# Designing a minibinder against an S1 motif domain

A phenylalanine sits in a loop of the S1 motif domain of polyribonucleotide nucleotidyltransferase from Phenylobacterium zucineum, beside strands bearing hydrophobic and charged side chains. This surface was the target of a helical, 80-residue minibinder.

Target sequence: GQIYTGKVVKIVDFGAFVNFFGAKDGLVHVSQISNERVAKVSDVLTEGQQVKVKLLGFDDRGKTRLSMK

Starting binder: SDEEEEEAAELITEAEAKGRKKLAKVFRKFLKYLKGQPKKARRKALRRLRKRIRKNRNADDPEEVSEELADIGNDVYNAQ

Every structure and effect described here was computed, and none has been confirmed by experiment. Each step applied one or more swaps to the parent sequence, the best design up to that point. Swapped residues always belong to the binder.

## 1. Positions 29 and 75

Lys29→Tyr in helix 2 and Asp75→Trp in helix 4 lowered predicted affinity sharply. Lys29 had rested against target Asp13, and Asp75 had formed a salt bridge with target Arg61. Both swaps removed a charge that complemented its neighbor, but the variant had no reliable pose to show which mattered.

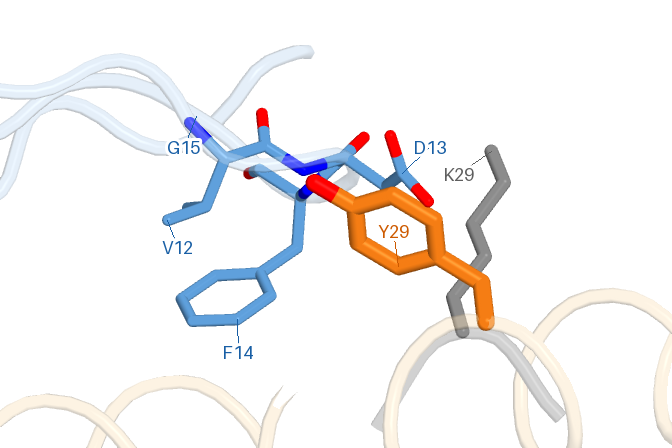
Lys29→Tyr overlaid on the parent's pose near target Asp13 and Phe14, with the old side chain gray, the new one orange and target residues blue. The close-ups each come from a single predicted structure, whose polar contacts are dashed; only those that persist from model to model count as bonds in the text.

## 2. Positions 30, 67, 71 and 78

With Phe30→Tyr in helix 2 and Glu67→Asp, Asp71→Pro and Asn78→Arg in helix 4, predicted affinity fell steeply. The original residues had touched target Phe14, His29, Arg65 and Lys63, respectively. No convincing complex emerged. Proline is a plausible culprit, since it disrupts helical hydrogen bonding and could not retain the salt bridge to Arg65.

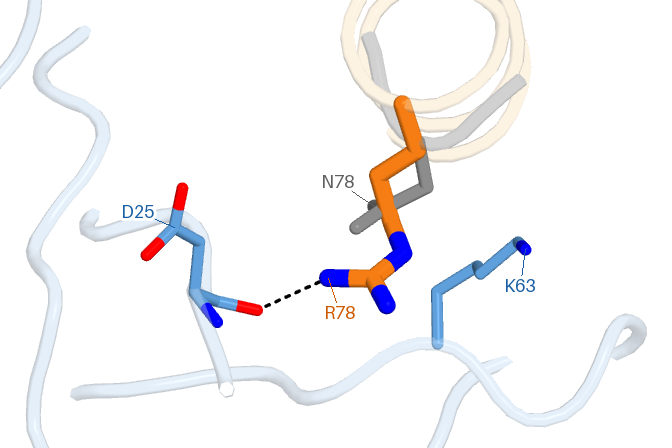
Asn78→Arg beside target Asp25 and Lys63.

## 3. Positions 30, 33, 63 and 74

Phe30→Asn and Tyr33→Ile in helix 2, with Glu63→Asp and Asn74→His in helix 4, gave much lower predicted affinity. Both aromatic rings had leaned on target Phe14, while Glu63 met target Ser31 and Asn74 hydrogen-bonded to the backbone of target Thr64. Losing the rings may have uncovered Phe14, though the pose was too uncertain to tell.

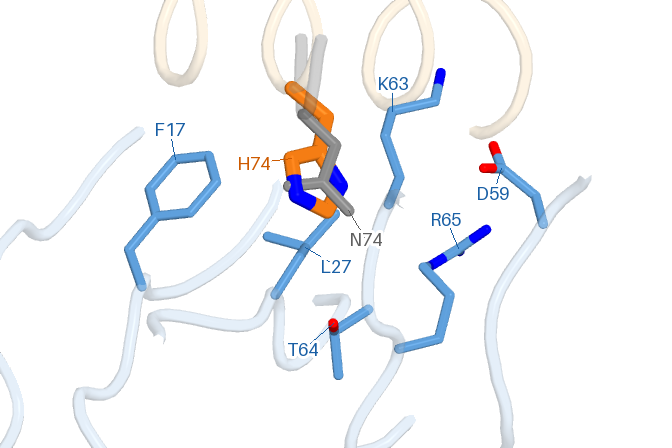
Asn74→His among target Phe17, Leu27, Lys63 and Thr64.

## 4. Positions 29, 63, 67 and 70

Lys29→Arg was combined with Glu63→Arg, Glu67→Asp and Ala70→Leu, and predicted affinity dropped far below the parent's. Glu67 had hydrogen-bonded to target Ser31, and Ala70, on helix 4, had grazed target Phe14, Leu27 and His29. A shorter acid might miss its partner and leucine might crowd the interface, but no dependable pose was found.

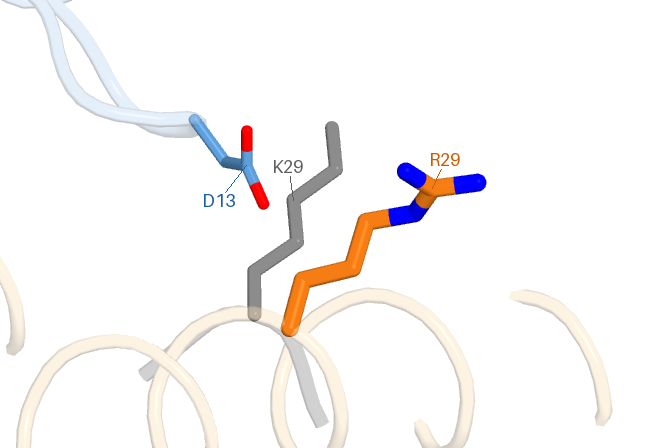
Lys29→Arg superimposed on the parent's pose beside target Asp13.

## 5. Position 33

Tyr33→Gln alone caused a large fall in predicted affinity. The tyrosine had lain against target Val12 and Phe14, and without it the binder could not be placed with confidence. This hydrophobic patch probably needs a broad ring, which a flexible, polar amide replaces poorly.

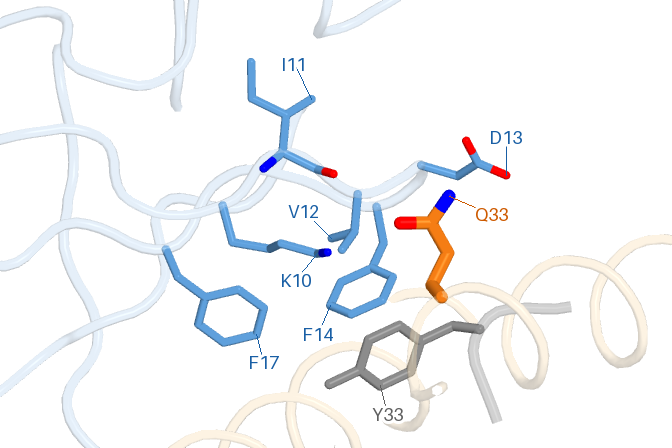
Tyr33→Gln near target Val12, Phe14 and Phe17.

## 6. Position 29

Lys29→His left predicted affinity essentially unchanged, and the swap was not kept. Histidine touched target Asp13 as lysine had, suggesting that a full positive charge was dispensable here. Elsewhere, binder Asp71 lost its salt bridge to target Arg65 without an evident net cost.

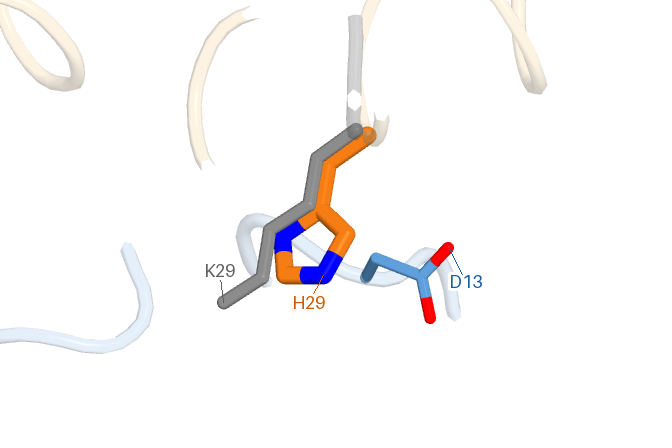
Lys29→His next to target Asp13.

## 7. Position 73

After Gly73→Tyr in helix 4, predicted affinity was far lower. Glycine had only brushed target Phe14 and Phe17, and the variant had no credible pose. The likely lesson is that light contact need not mean spare room, since glycine can let a helix approach closely.

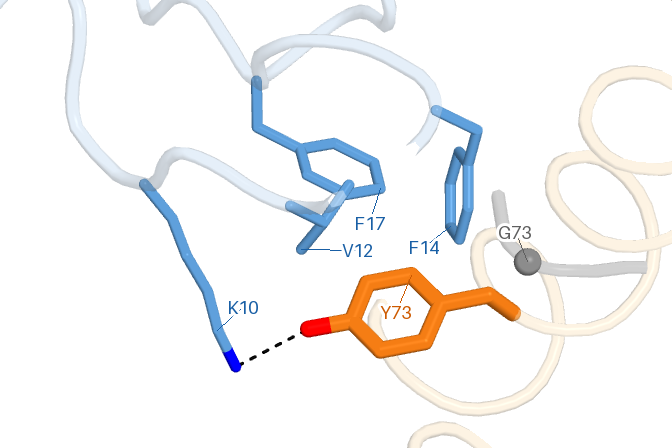
Gly73→Tyr near target Val12, Phe14 and Phe17.

## 8. Positions 77 and 78

Tyr77→Ile and Asn78→Lys, at the end of helix 4, reduced predicted affinity greatly. Tyr77 had contacted target Lys10 and Phe17 and hydrogen-bonded to target Asp25, a bond that isoleucine's side chain cannot make. Lys78 also put positive charge where asparagine had met target Lys63. Either could explain why no settled pose appeared.

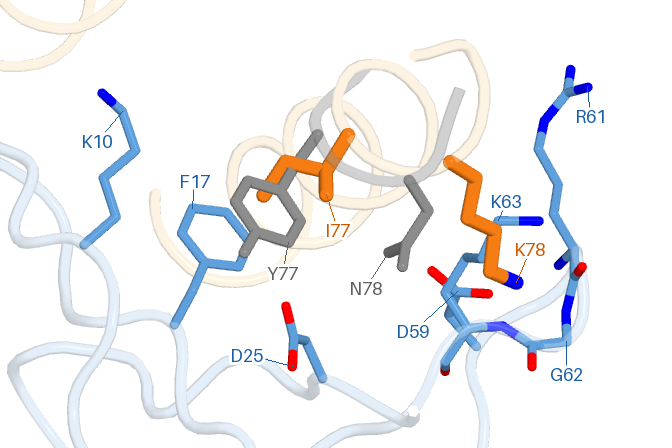
Tyr77→Ile and Asn78→Lys laid onto the parent's pose near target Phe17, Asp25 and Lys63.

## 9. Position 77

Tyr77→His raised predicted affinity, and the variant became the parent sequence. Histidine preserved the contacts with target Lys10 and Phe17 and the hydrogen bond to Asp25. Binder Asn78 now also reached target Lys24, bonding to it through a backbone group, and hydrogen-bonded to the backbone of Asp25. The smaller ring may have let the helix end settle closer.

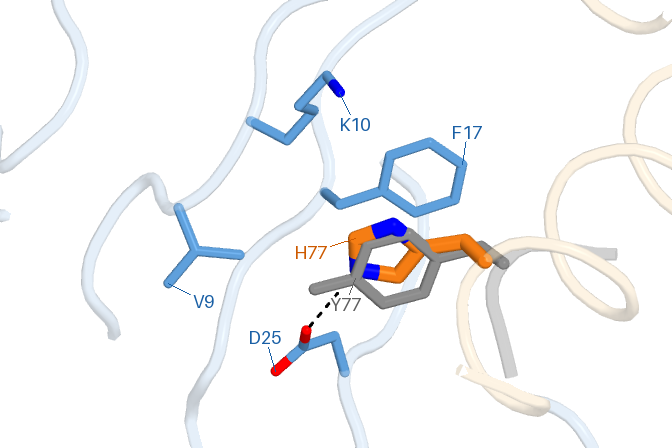
Tyr77→His beside target Lys10, Phe17 and Asp25.

## 10. Positions 13 and 67

With Thr13→Glu in helix 1 and Glu67→Lys in helix 4, predicted affinity rose, and both were carried forward. Position 13 had no lasting target contact before or after. Lys67 still lay against target His29 but lacked glutamate's hydrogen bond to Ser31. The contacts do not explain the gain, and neither swap was tested alone.

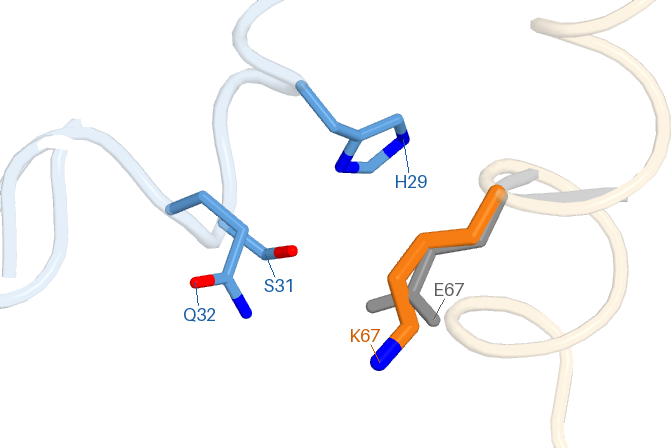
Glu67→Lys near target His29, Ser31 and Gln32.

## 11. Positions 63, 70, 71 and 74

Glu63→His, Ala70→Phe, Asp71→Glu and Asn74→Glu, all in helix 4, sent predicted affinity steeply down. Ala70 had sat against target Phe14, and Asn74 against target Phe17, Leu27 and Lys63. No trustworthy pose remained. A bulky ring at 70 might not fit, and a charge at 74 would be costly to bury against hydrophobic residues.

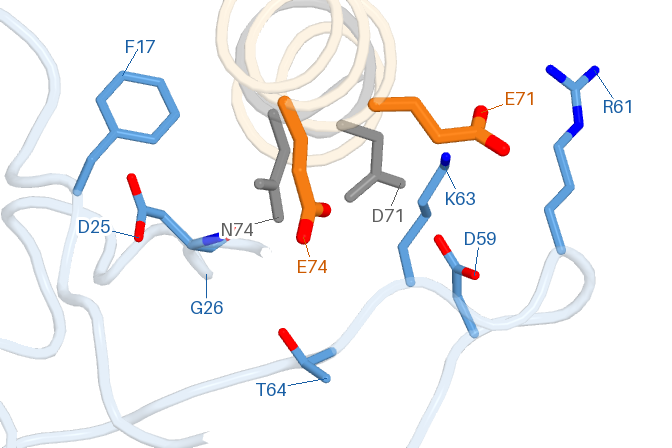
Asn74→Glu and Asp71→Glu near target Phe17, Asp59 and Lys63.

## 12. Positions 9, 30, 74 and 75

Ala9→Glu in helix 1, together with Phe30→Ile, Asn74→Leu and Asp75→Trp, gave higher predicted affinity, and all four entered the parent sequence. Leu74 gave up asparagine's hydrogen bond but nestled against target Phe17, Gly26, Leu27, Lys63 and Thr64. Ile30 retained the contact with target Phe14, and binder Tyr33 now reached Phe17 too.

Neither Glu9 nor Trp75 touched the target consistently, so Asp75's salt bridge, by then with Lys63, was gone. Better hydrophobic packing around Leu74 is a reasonable explanation, although no swap was isolated.

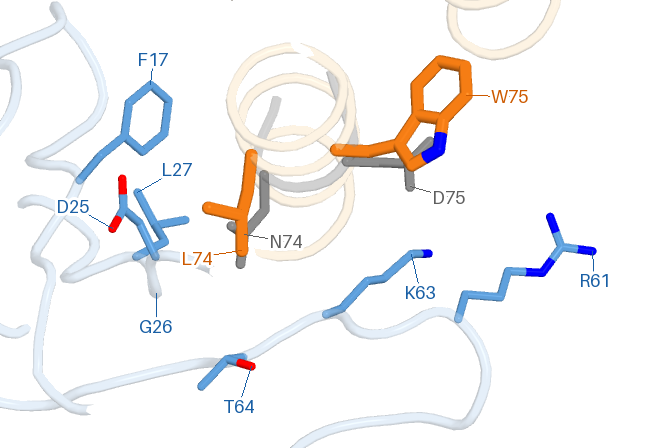
Asn74→Leu and Asp75→Trp near target Phe17, Leu27, Arg61 and Lys63.

## 13. Positions 48, 66, 67 and 73

Arg48→Glu in helix 3, with Ser66→Pro, Lys67→Phe and Gly73→Lys in helix 4, made predicted affinity much lower. Arg48 had been near the like charges of target Arg61 and Lys63, so reversing it could have helped. However, proline removed the hydroxyl that bonded to target His29, and lysine added bulk near Phe14 and Phe17. The unresolved pose left these effects inseparable.

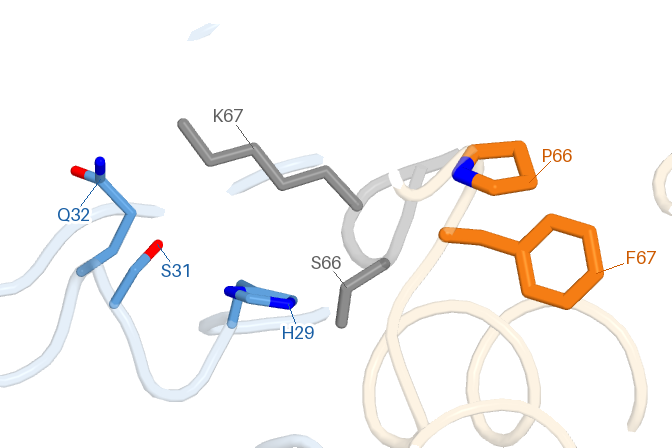
Lys67→Phe and Ser66→Pro overlaid on the parent's pose near target His29 and Ser31.

## 14. Positions 32, 33, 67 and 70

Lys32→Arg, Tyr33→Arg, Lys67→Glu and Ala70→Val produced a large drop in predicted affinity. Lys32, in helix 2, had formed a salt bridge with target Asp13, and Tyr33 had covered target Val12, Phe14 and Phe17. The binder had no clear placement. Losing the ring at 33 is a likely contributor, given the result with glutamine.

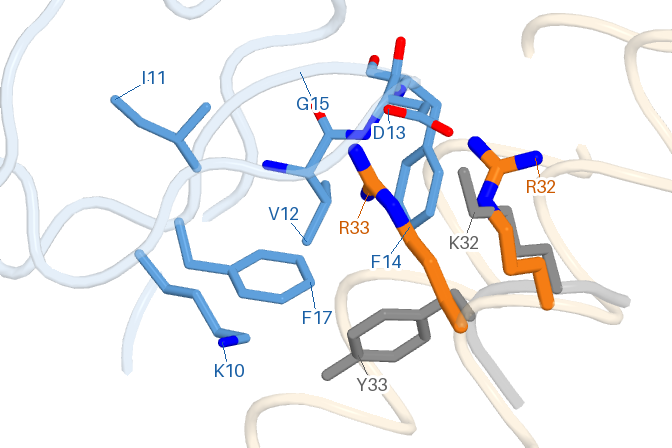
Tyr33→Arg and Lys32→Arg superimposed on the parent's pose near target Val12, Asp13 and Phe14.

## 15. Position 66

Ser66→Thr lowered predicted affinity. Threonine still touched target His29 but no longer hydrogen-bonded to it, and binder Glu63 lost contact with target Ser31. The added methyl group may have turned the hydroxyl away or nudged the helix outward.

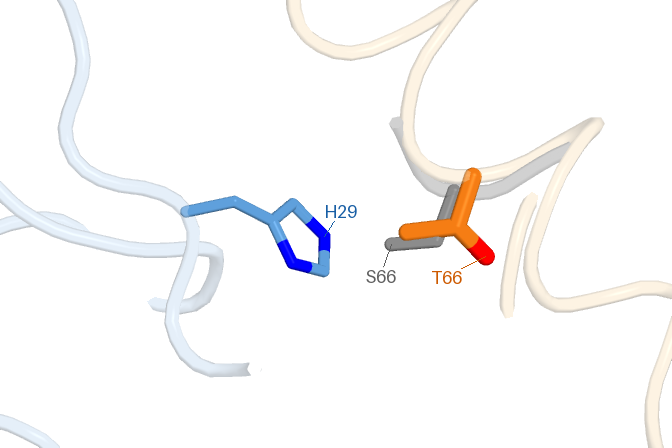
Ser66→Thr beside target His29.

## 16. Positions 33 and 74

When Tyr33→Phe was paired with Leu74→Phe, predicted affinity fell sharply. Phe33 kept target Val12 and Phe14 but lost Phe17. Phe74 kept target Lys63 and Thr64 but lost Phe17, Gly26 and Leu27. New contacts elsewhere, including a salt bridge from binder Asp71 to Lys63, did not compensate. The ring at 74 may have fitted poorly, though the missing hydroxyl at 33 could also matter.

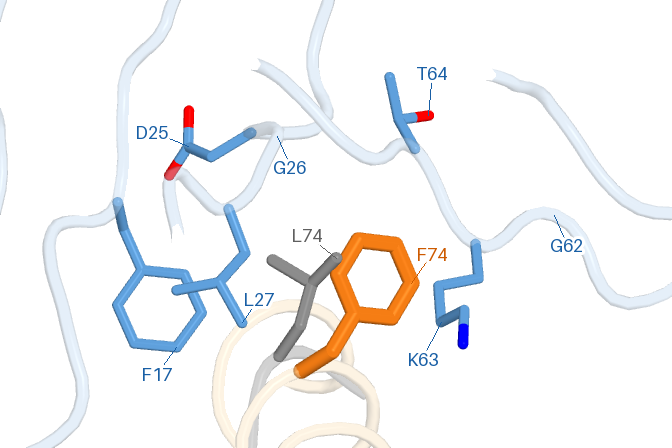
Leu74→Phe near target Phe17, Leu27, Lys63 and Thr64.

## 17. Positions 68, 71, 77 and 78

Glu68→Ala, Asp71→Tyr, His77→Leu and Asn78→Glu, all along helix 4, left predicted affinity far lower. Ala68 lost a faint contact with target Arg65, and Tyr71 traded the salt bridge to that residue for contact with target Asp59. Leu77 still met target Phe17 but not Asp25. Glu78 paired with target Lys63 and abandoned Lys24 and Asp25. The new ion pair apparently could not offset the lost polar contacts.

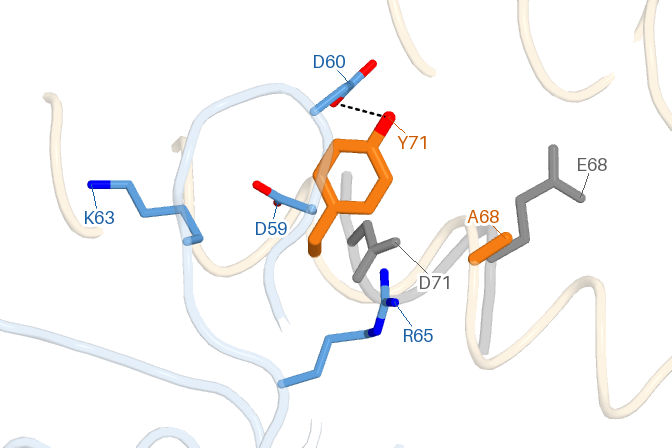
Asp71→Tyr and Glu68→Ala near target Asp59, Lys63 and Arg65.

## 18. Position 32

Lys32→Arg on its own held predicted affinity about level and was not adopted. Arginine maintained the salt bridge to target Asp13, so either positive side chain seems to serve. This swap alone was therefore unlikely to have caused the fall in step 14.

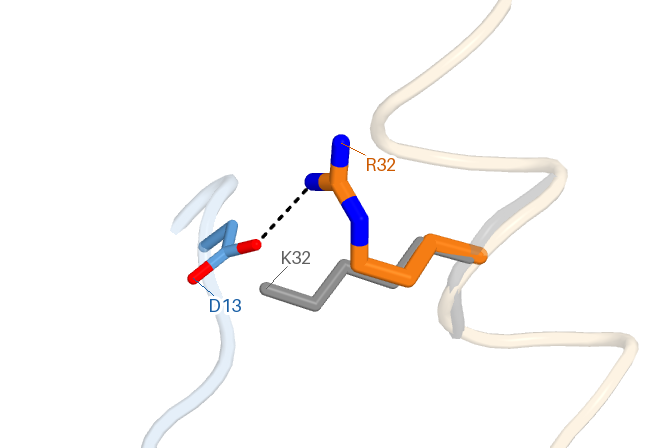
Lys32→Arg next to target Asp13.

## 19. Positions 29, 52, 66 and 77

Lys29→Asn, Arg52→Asn, Ser66→Tyr and His77→Ser cut predicted affinity severely. Arg52, in helix 3, had made no persistent target contact. Tyrosine was probably too large to reproduce the bond from Ser66 to target His29, and serine too short to span target Phe17 and Asp25. Without a reliable pose, both ideas remain conjecture.

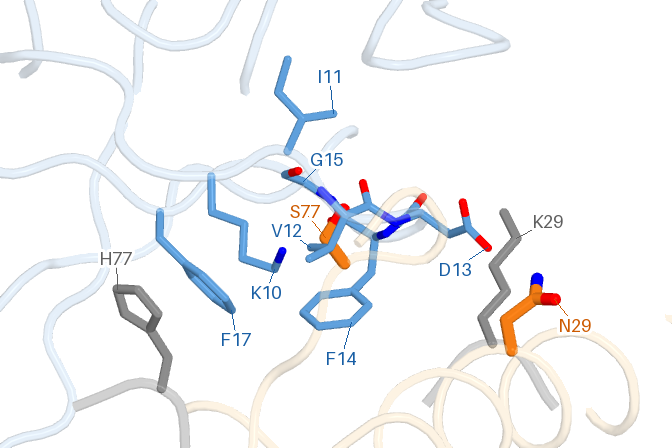
His77→Ser and Lys29→Asn laid onto the parent's pose near target Lys10, Asp13 and Phe17.

## The resulting design

The best design came from step 12 and carried Ala9→Glu, Thr13→Glu, Phe30→Ile, Glu67→Lys, Asn74→Leu, Asp75→Trp and Tyr77→His. Its predicted affinity was far higher than that of the starting binder, and its interface was modelled with confidence.

Final binder: SDEEEEEAEELIEEAEAKGRKKLAKVFRKILKYLKGQPKKARRKALRRLRKRIRKNRNADDPEEVSKELADIGLWVHNAQ

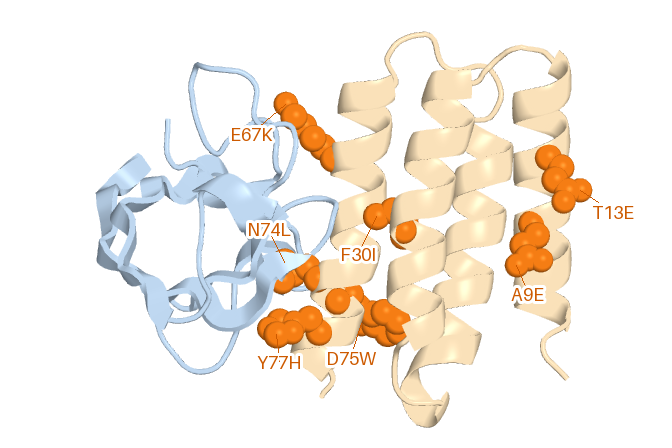
The final complex, with the target pale blue, the binder pale orange and side chains that differ from the start as orange spheres.

## What the predictions favor

The predictions favored covering target Val12, Phe14, Phe17 and Leu27 with well-fitted side chains from helices 2 and 4. In the best design these were tyrosine at 33, isoleucine at 30 and leucine at 74, with the last two supported only as part of a group. Small residues at 70 and 73 probably allowed the close approach.

Around this patch, the preferred polar partners were Ser66 for target His29, His77 for target Asp25 and Asn78 for target Lys24 and Asp25. Lysine or arginine at 32 paired with target Asp13, and Asp71 with target Arg65. Position 29 tolerated histidine, and lysine at 67 was acceptable.

The clearest swaps to avoid were glutamine at 33, tyrosine at 73 and threonine at 66, each of which lowered predicted affinity alone. Combined swaps also argued, less directly, against proline in helix 4, added bulk at 70, and a ring or a charge at 74.